Engineer: The target is a Fur family transcriptional regulator from Collinsella, possibly just one domain of it, and the binder is a nanobody.

Target sequence: MQRRNTKQRTLILDIVRAHGDHPTAEDIYRDVHEQNPKVSRGTVYRNLNLLEETGDIISIEVPGGNRFDRRCDPHAHVICCSCGAVCDAMIEHDHTLDGMVERQTGYIITRHETLFYGICPSCQEKKTQNEDTQATA

Starting nanobody: QVQLQESGGGLVQAGGSLRLSCAGSGRTSSLYAMAWFRQAPGKEREFVSSIILGGGITVYRDSVKGRFTIARDNAANAVYLQMNSLKPEDTAVYYCAAAELGRPYDYWGQGTQVTVSS

Predicted structure:
Amino acid sequence: MQRRNTKQRTLILDIVRAHGDHPTAEDIYRDVHEQNPKVSRGTVYRNLNLLEETGDIISIEVPGGNRFDRRCDPHAHVICCSCGAVCDAMIEHDHTLDGMVERQTGYIITRHETLFYGICPSCQEKKTQNEDTQATA
Amino acid sequence: QVQLQESGGGLVQAGGSLRLSCAGSGRTSSLYAMAWFRQAPGKEREFVSSIILGGGITVYRDSVKGRFTIARDNAANAVYLQMNSLKPEDTAVYYCAAAELGRPYDYWGQGTQVTVSS
């Protein structure tokens, strides 16, 4: 029981850690299932929640469901409003924001998350191409 | 630290094949995973595939599953990417990357150009 769960949790963690992108739980399930068809979808979802709770991975709440990230260090993400793509923003995490918020609210701030929403280069290009095509009519 | 060197890029016709290689040197014993990323001009860098060095678990971007295969060399500090059924959309600079356990992909090669002509 405990030994089997540890083995399955290790596989799930390894798959998340192997991802260089931000997979969905279903993406992770498909990868896990390829390695071990006996692991159920429910087991994968439960272990992803546990791994987030223990701090081994993080989840990113985006429209359409959570994405998972192997990185646990403070960093920022960018979400494309058009296609749902998620990527890391290559900026330093700004810890001074915690102090600013503490001074304003009186809370002790233990962490913050930075999410940006925008339009990715690929979606910008598709939008331009579609407008050019429609303009000819 | 860790130095990565890609090789095997080039020009190939659509439907063709290429094999990319990545050799690591330096303090490679601390590496947990090696990966391939790619970047086309004017596009974001995107994840292609990775392998966990200790257990051999592999992950692929959906658009390359069934066409690309990542594998490690017996030397344990080298990986290759077998790219079959290449499409013009696969044209990009391909980068080898490596990560220590629990860390981002901090180590990067200089990149090798892959061009797929129609």

Where does it sit?

Analyst: Mainly on the target's helix around D14, R17 and A18, the following loop H19 to D21, and another loop at R70 and R71. Numbering is sequential along each chain. All structures and outcomes here are computed, with no measured affinities behind them.

Engineer: If the binder carries Y32→G in CDR1, how does it fare?

Analyst: Likely on par with the start. Y32 hydrogen-bonds to the target's D14 and rests against R17. Glycine gives up both, and binder I57 loses target L11, so these contacts appear dispensable.

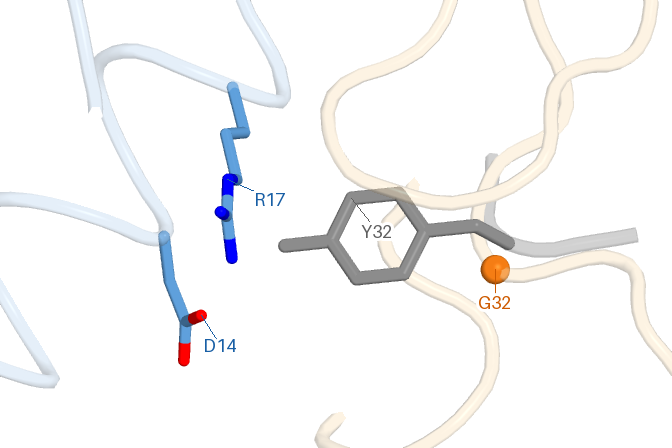
Y32→G near D14 and R17, with the old side chain gray, the new one orange and target residues blue. The close-ups each come from a single predicted structure, whose polar contacts are dashed; a bond that most other predictions lack is treated as absent in the text.

Engineer: Is binding better after L101→Y in CDR3?

Analyst: No, it is predicted to be about the same. Tyrosine keeps leucine's packing against target R17 and adds a hydrogen bond, which may merely replace one to water.

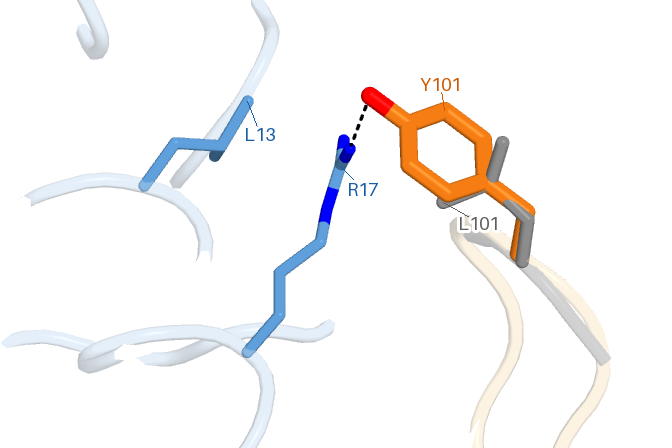
L101→Y beside target L13 and R17.

Engineer: How does Y105→Q in CDR3 affect the favourability of binding?

Analyst: It drops sharply in the prediction. Y105 hydrogen-bonds to the backbone of target A18 and lies against R70. With glutamine, no reliable binding arrangement emerges, suggesting that a polar group cannot replace the ring.

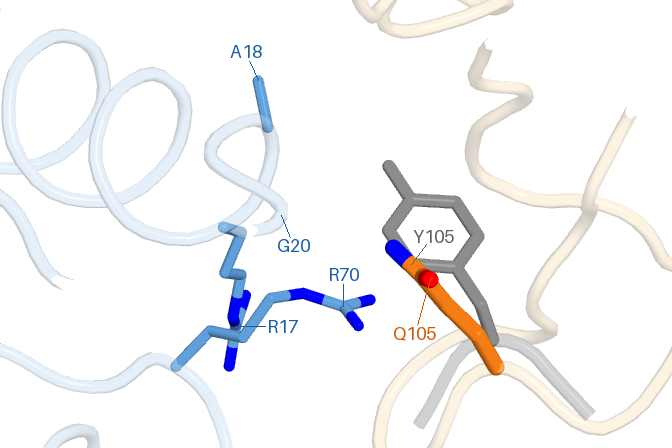
Y105→Q laid onto the earlier pose, with target R17, A18, G20 and R70.

Engineer: Does Y105→R improve recognition?

Analyst: No, modelled recognition is far worse, and the binder's placement is again uncertain. Arginine removes the ring and would plausibly put positive charge near the target's R17 and R70.

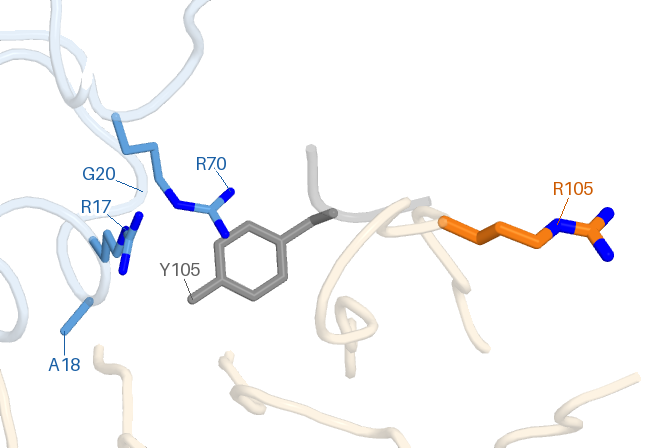
Y105→R laid onto the earlier pose, with target R17, A18, G20 and R70.

Engineer: Consider S50→D in CDR2. Does it raise, lower or preserve binding?

Analyst: It lowers predicted binding greatly, leaving no dependable pose. S50 hydrogen-bonds to the backbone of target A18. Aspartate is larger, charged and a poor donor, which probably suits such a close approach badly.

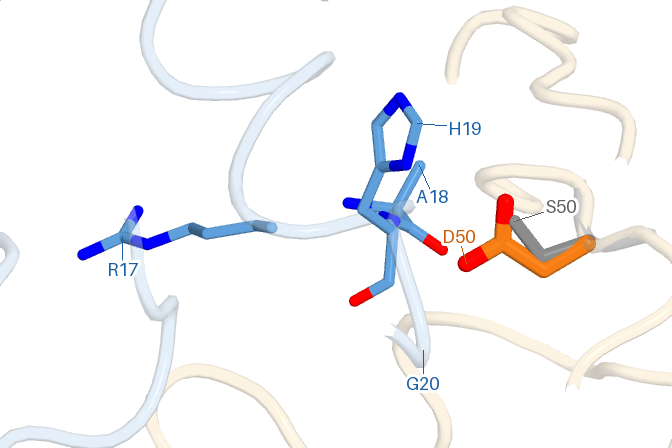
S50→D laid onto the earlier pose, with target R17 through G20.

Engineer: What do S50→E, P104→E and Y105→T together do to affinity?

Analyst: Expected affinity falls steeply, and the complex has no convincing arrangement. The changes replace both hydrogen-bond partners of target A18, plus the CDR3 proline lying against R71. Their effects can't be separated.

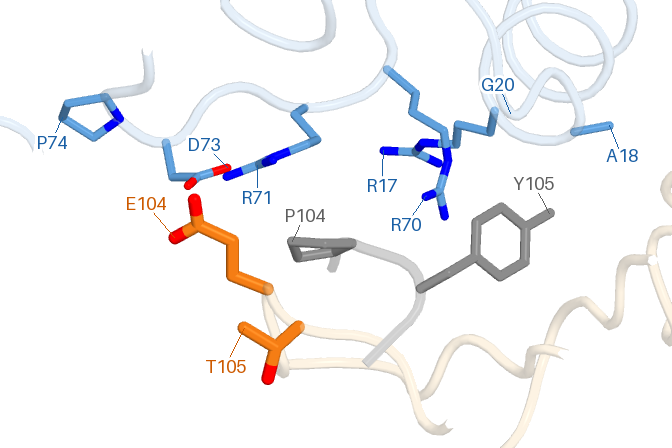
P104→E and Y105→T laid onto the earlier pose, with target A18, R70 and R71.

Engineer: How would the binder fare with I57→V in CDR2?

Analyst: Likely better, and this becomes the best design so far. Isoleucine touches the target's L11 and D14, while valine touches D14 and I15. The shorter hydrophobic side chain may fit the helix more snugly.

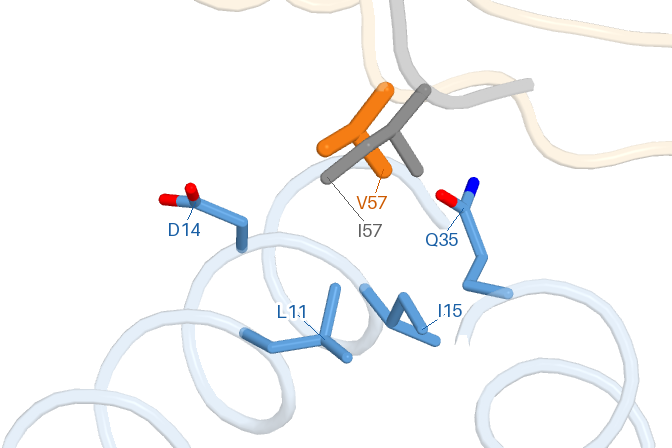
I57→V among target L11, D14, I15 and Q35.

Engineer: Keeping V57, is binding better after Y32→D, L101→F and Y105→L?

Analyst: No, it is predicted to be far worse. D32 trades the hydrogen bond to target D14 for a salt bridge with R17, which F101 and binder I52 also touch. L105 loses the bond to A18 and only grazes R70. Losing that ring is a plausible cause, though it isn't isolated here.

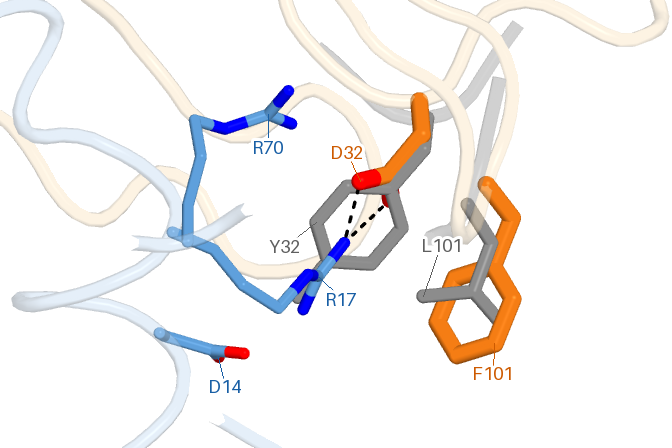
Y32→D and L101→F near target D14, R17 and R70.

Engineer: How do S50→R, L101→M and P104→S affect the favourability of binding?

Analyst: Computed favourability goes far down, with no trustworthy placement. The original residues meet target A18, R17 and R71, respectively. Arginine may be too bulky for serine's spot, but any of the changes could contribute.

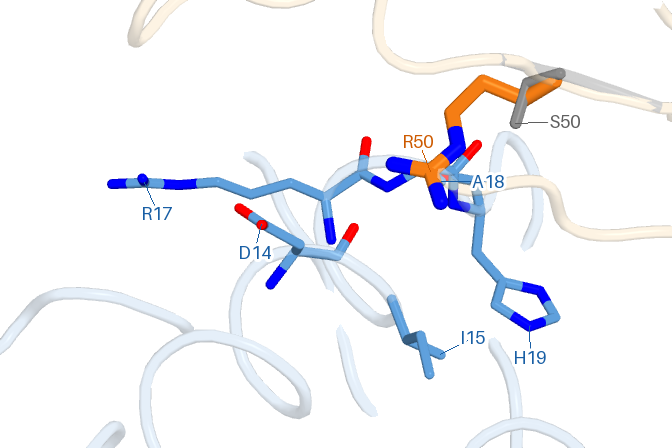
S50→R laid onto the earlier pose, with target D14, R17, A18 and H19.

Engineer: Do Y32→V, G102→S and Y105→R improve recognition?

Analyst: No, predicted recognition worsens greatly, and the pose is unresolved. Y32 contacts target D14 and R17, while G102 in CDR3 has no lasting partner. Y105→R is very damaging alone, so we learn little about the others.

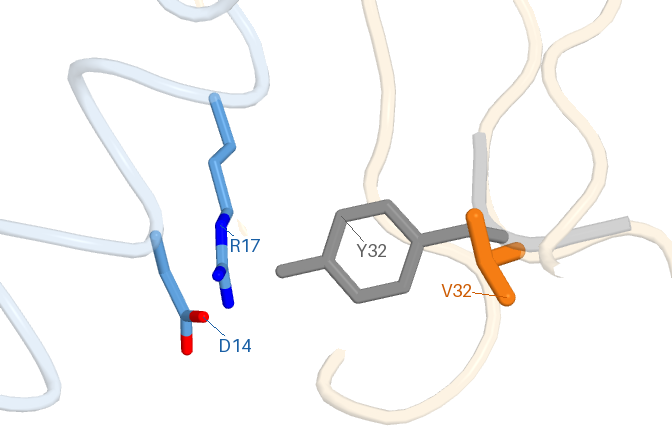
Y32→V laid onto the earlier pose, with target D14 and R17.

Engineer: Consider G102→D. Does it raise, lower or preserve binding?

Analyst: It roughly preserves modelled binding. Aspartate forms a salt bridge with target R17 where glycine offers nothing steady. The cost of shedding water may cancel the gain, and the change isn't kept.

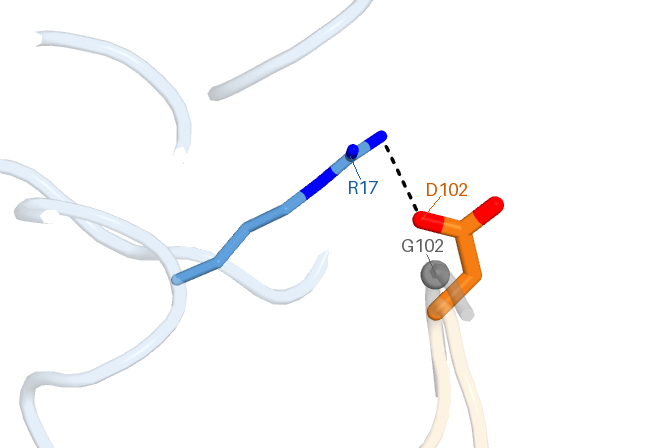
G102→D beside target R17.

Engineer: What do Y32→H, L101→K and Y105→F do to affinity?

Analyst: They lower predicted affinity. H32 only brushes target D14, and K101 scarcely reaches R17, whose charge it shares. F105 lacks the hydroxyl that bonds to A18 but lies against R70, while binder S50 gains packing on A18. The pose survives, perhaps because position 105 stays aromatic.

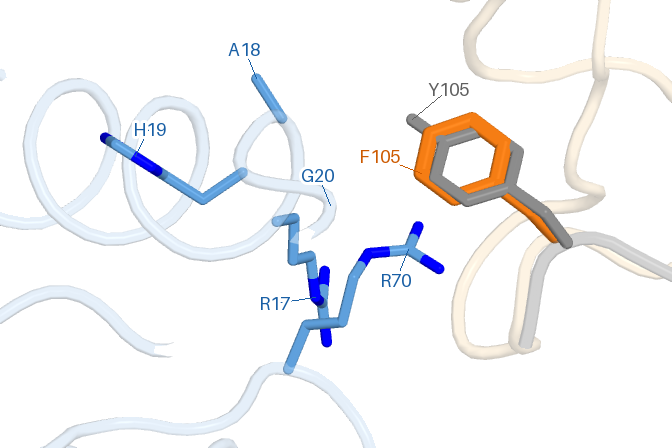
Y105→F among target R17, A18, G20 and R70.

Engineer: How would the binder fare with I52→V, V59→T and Y105→N?

Analyst: Likely far worse than the best design so far, with no credible pose. In CDR2, I52 covers target A18, and V59 nestles against I15, A18 and H19. Threonine makes that spot more polar, and asparagine removes the ring at 105; either could matter.

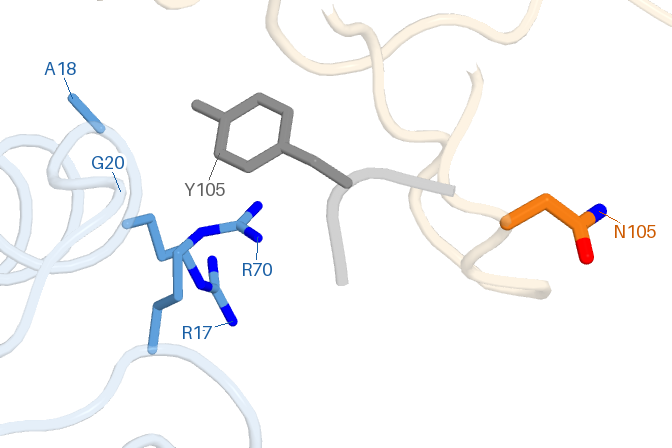
Y105→N laid onto the earlier pose, with target R17, A18, G20 and R70.

Engineer: Is binding better after I52→V alone?

Analyst: No, it is predicted to hold about level. Valine only skims target D14 and A18, but binder S50 gains packing on A18 and framework K43 pairs with target E125, possibly compensating. This change alone doesn't explain the previous variant's drop.

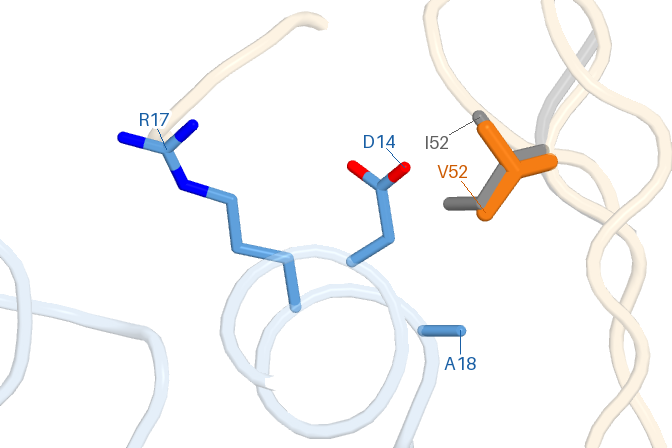
I52→V near target D14, R17 and A18.

Engineer: How does L101→Q affect the favourability of binding?

Analyst: It goes down in the prediction. Glutamine hardly meets target R17, and binder Y105 loses its hydrogen bond to A18. Binder K65 also loses an unfavourable approach to target R30, evidently without making up the difference. A firm hold on R17 may help seat CDR3.

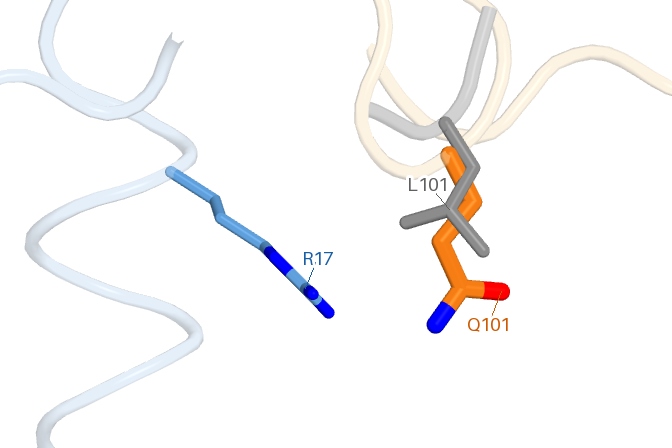
L101→Q beside target R17.

Engineer: Do L101→E, G102→D and Y105→F improve recognition?

Analyst: Yes, predicted recognition improves, and all three are kept. E101 replaces leucine's packing with a salt bridge to target R17, and its backbone hydrogen-bonds to R70. D102 lightly touches R17 and R70 through C72. F105 gives up the bond to A18 and rests against R70. Acidic residues plausibly complement this arginine-rich patch, but no single change can take the credit.

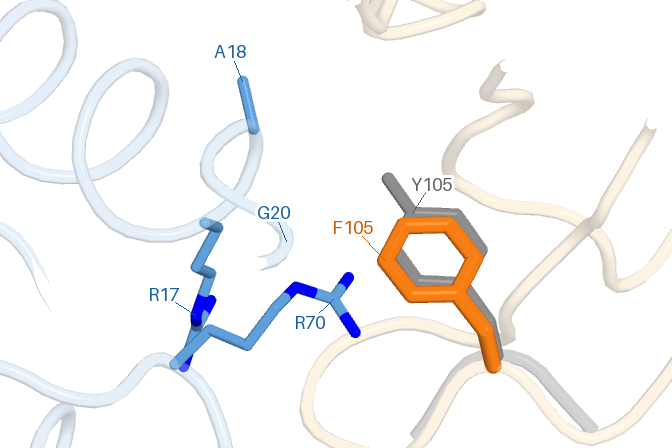
Y105→F with target R17, A18, G20 and R70.

Engineer: Which design is best overall?

Analyst: That variant, which differs from the start by I57→V, L101→E, G102→D and Y105→F. It is predicted to bind far better than the start, with a confidently modelled interface.

Final sequence: QVQLQESGGGLVQAGGSLRLSCAGSGRTSSLYAMAWFRQAPGKEREFVSSIILGGGVTVYRDSVKGRFTIARDNAANAVYLQMNSLKPEDTAVYYCAAAEEDRPFDYWGQGTQVTVSS

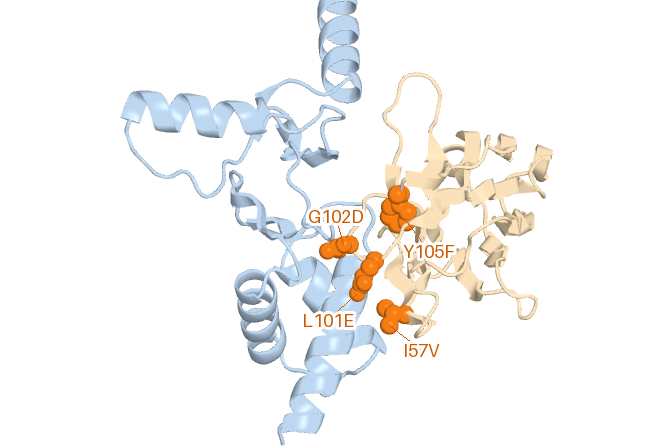
The final complex, with the target pale blue, the binder pale orange and the changed side chains as orange spheres.

Engineer: So what does this target want from a binder?

Analyst: The predictions favor an aromatic ring at binder position 105, near target R70, where the hydroxyl can be spared, and a small, uncharged serine at 50 against the backbone of A18. Along the helix they favor compact hydrophobic residues, notably valine at 57, alongside I52 and V59. Position 101 should engage target R17, through packing or, as in the best design, an acidic side chain accompanied by D102 and F105. Position 32 tolerates losing its side chain.

The binder's framework also takes part: F37 and F47 cover the loop around target G20, while D62 pairs with target R30, and K65 with D31 and E34. These positions are never varied, so their importance is untested.

The predictions argue against non-aromatic residues at 105, charged ones at 50 and glutamine at 101. An added hydrogen bond or salt bridge to R17 does not by itself bring a predicted gain.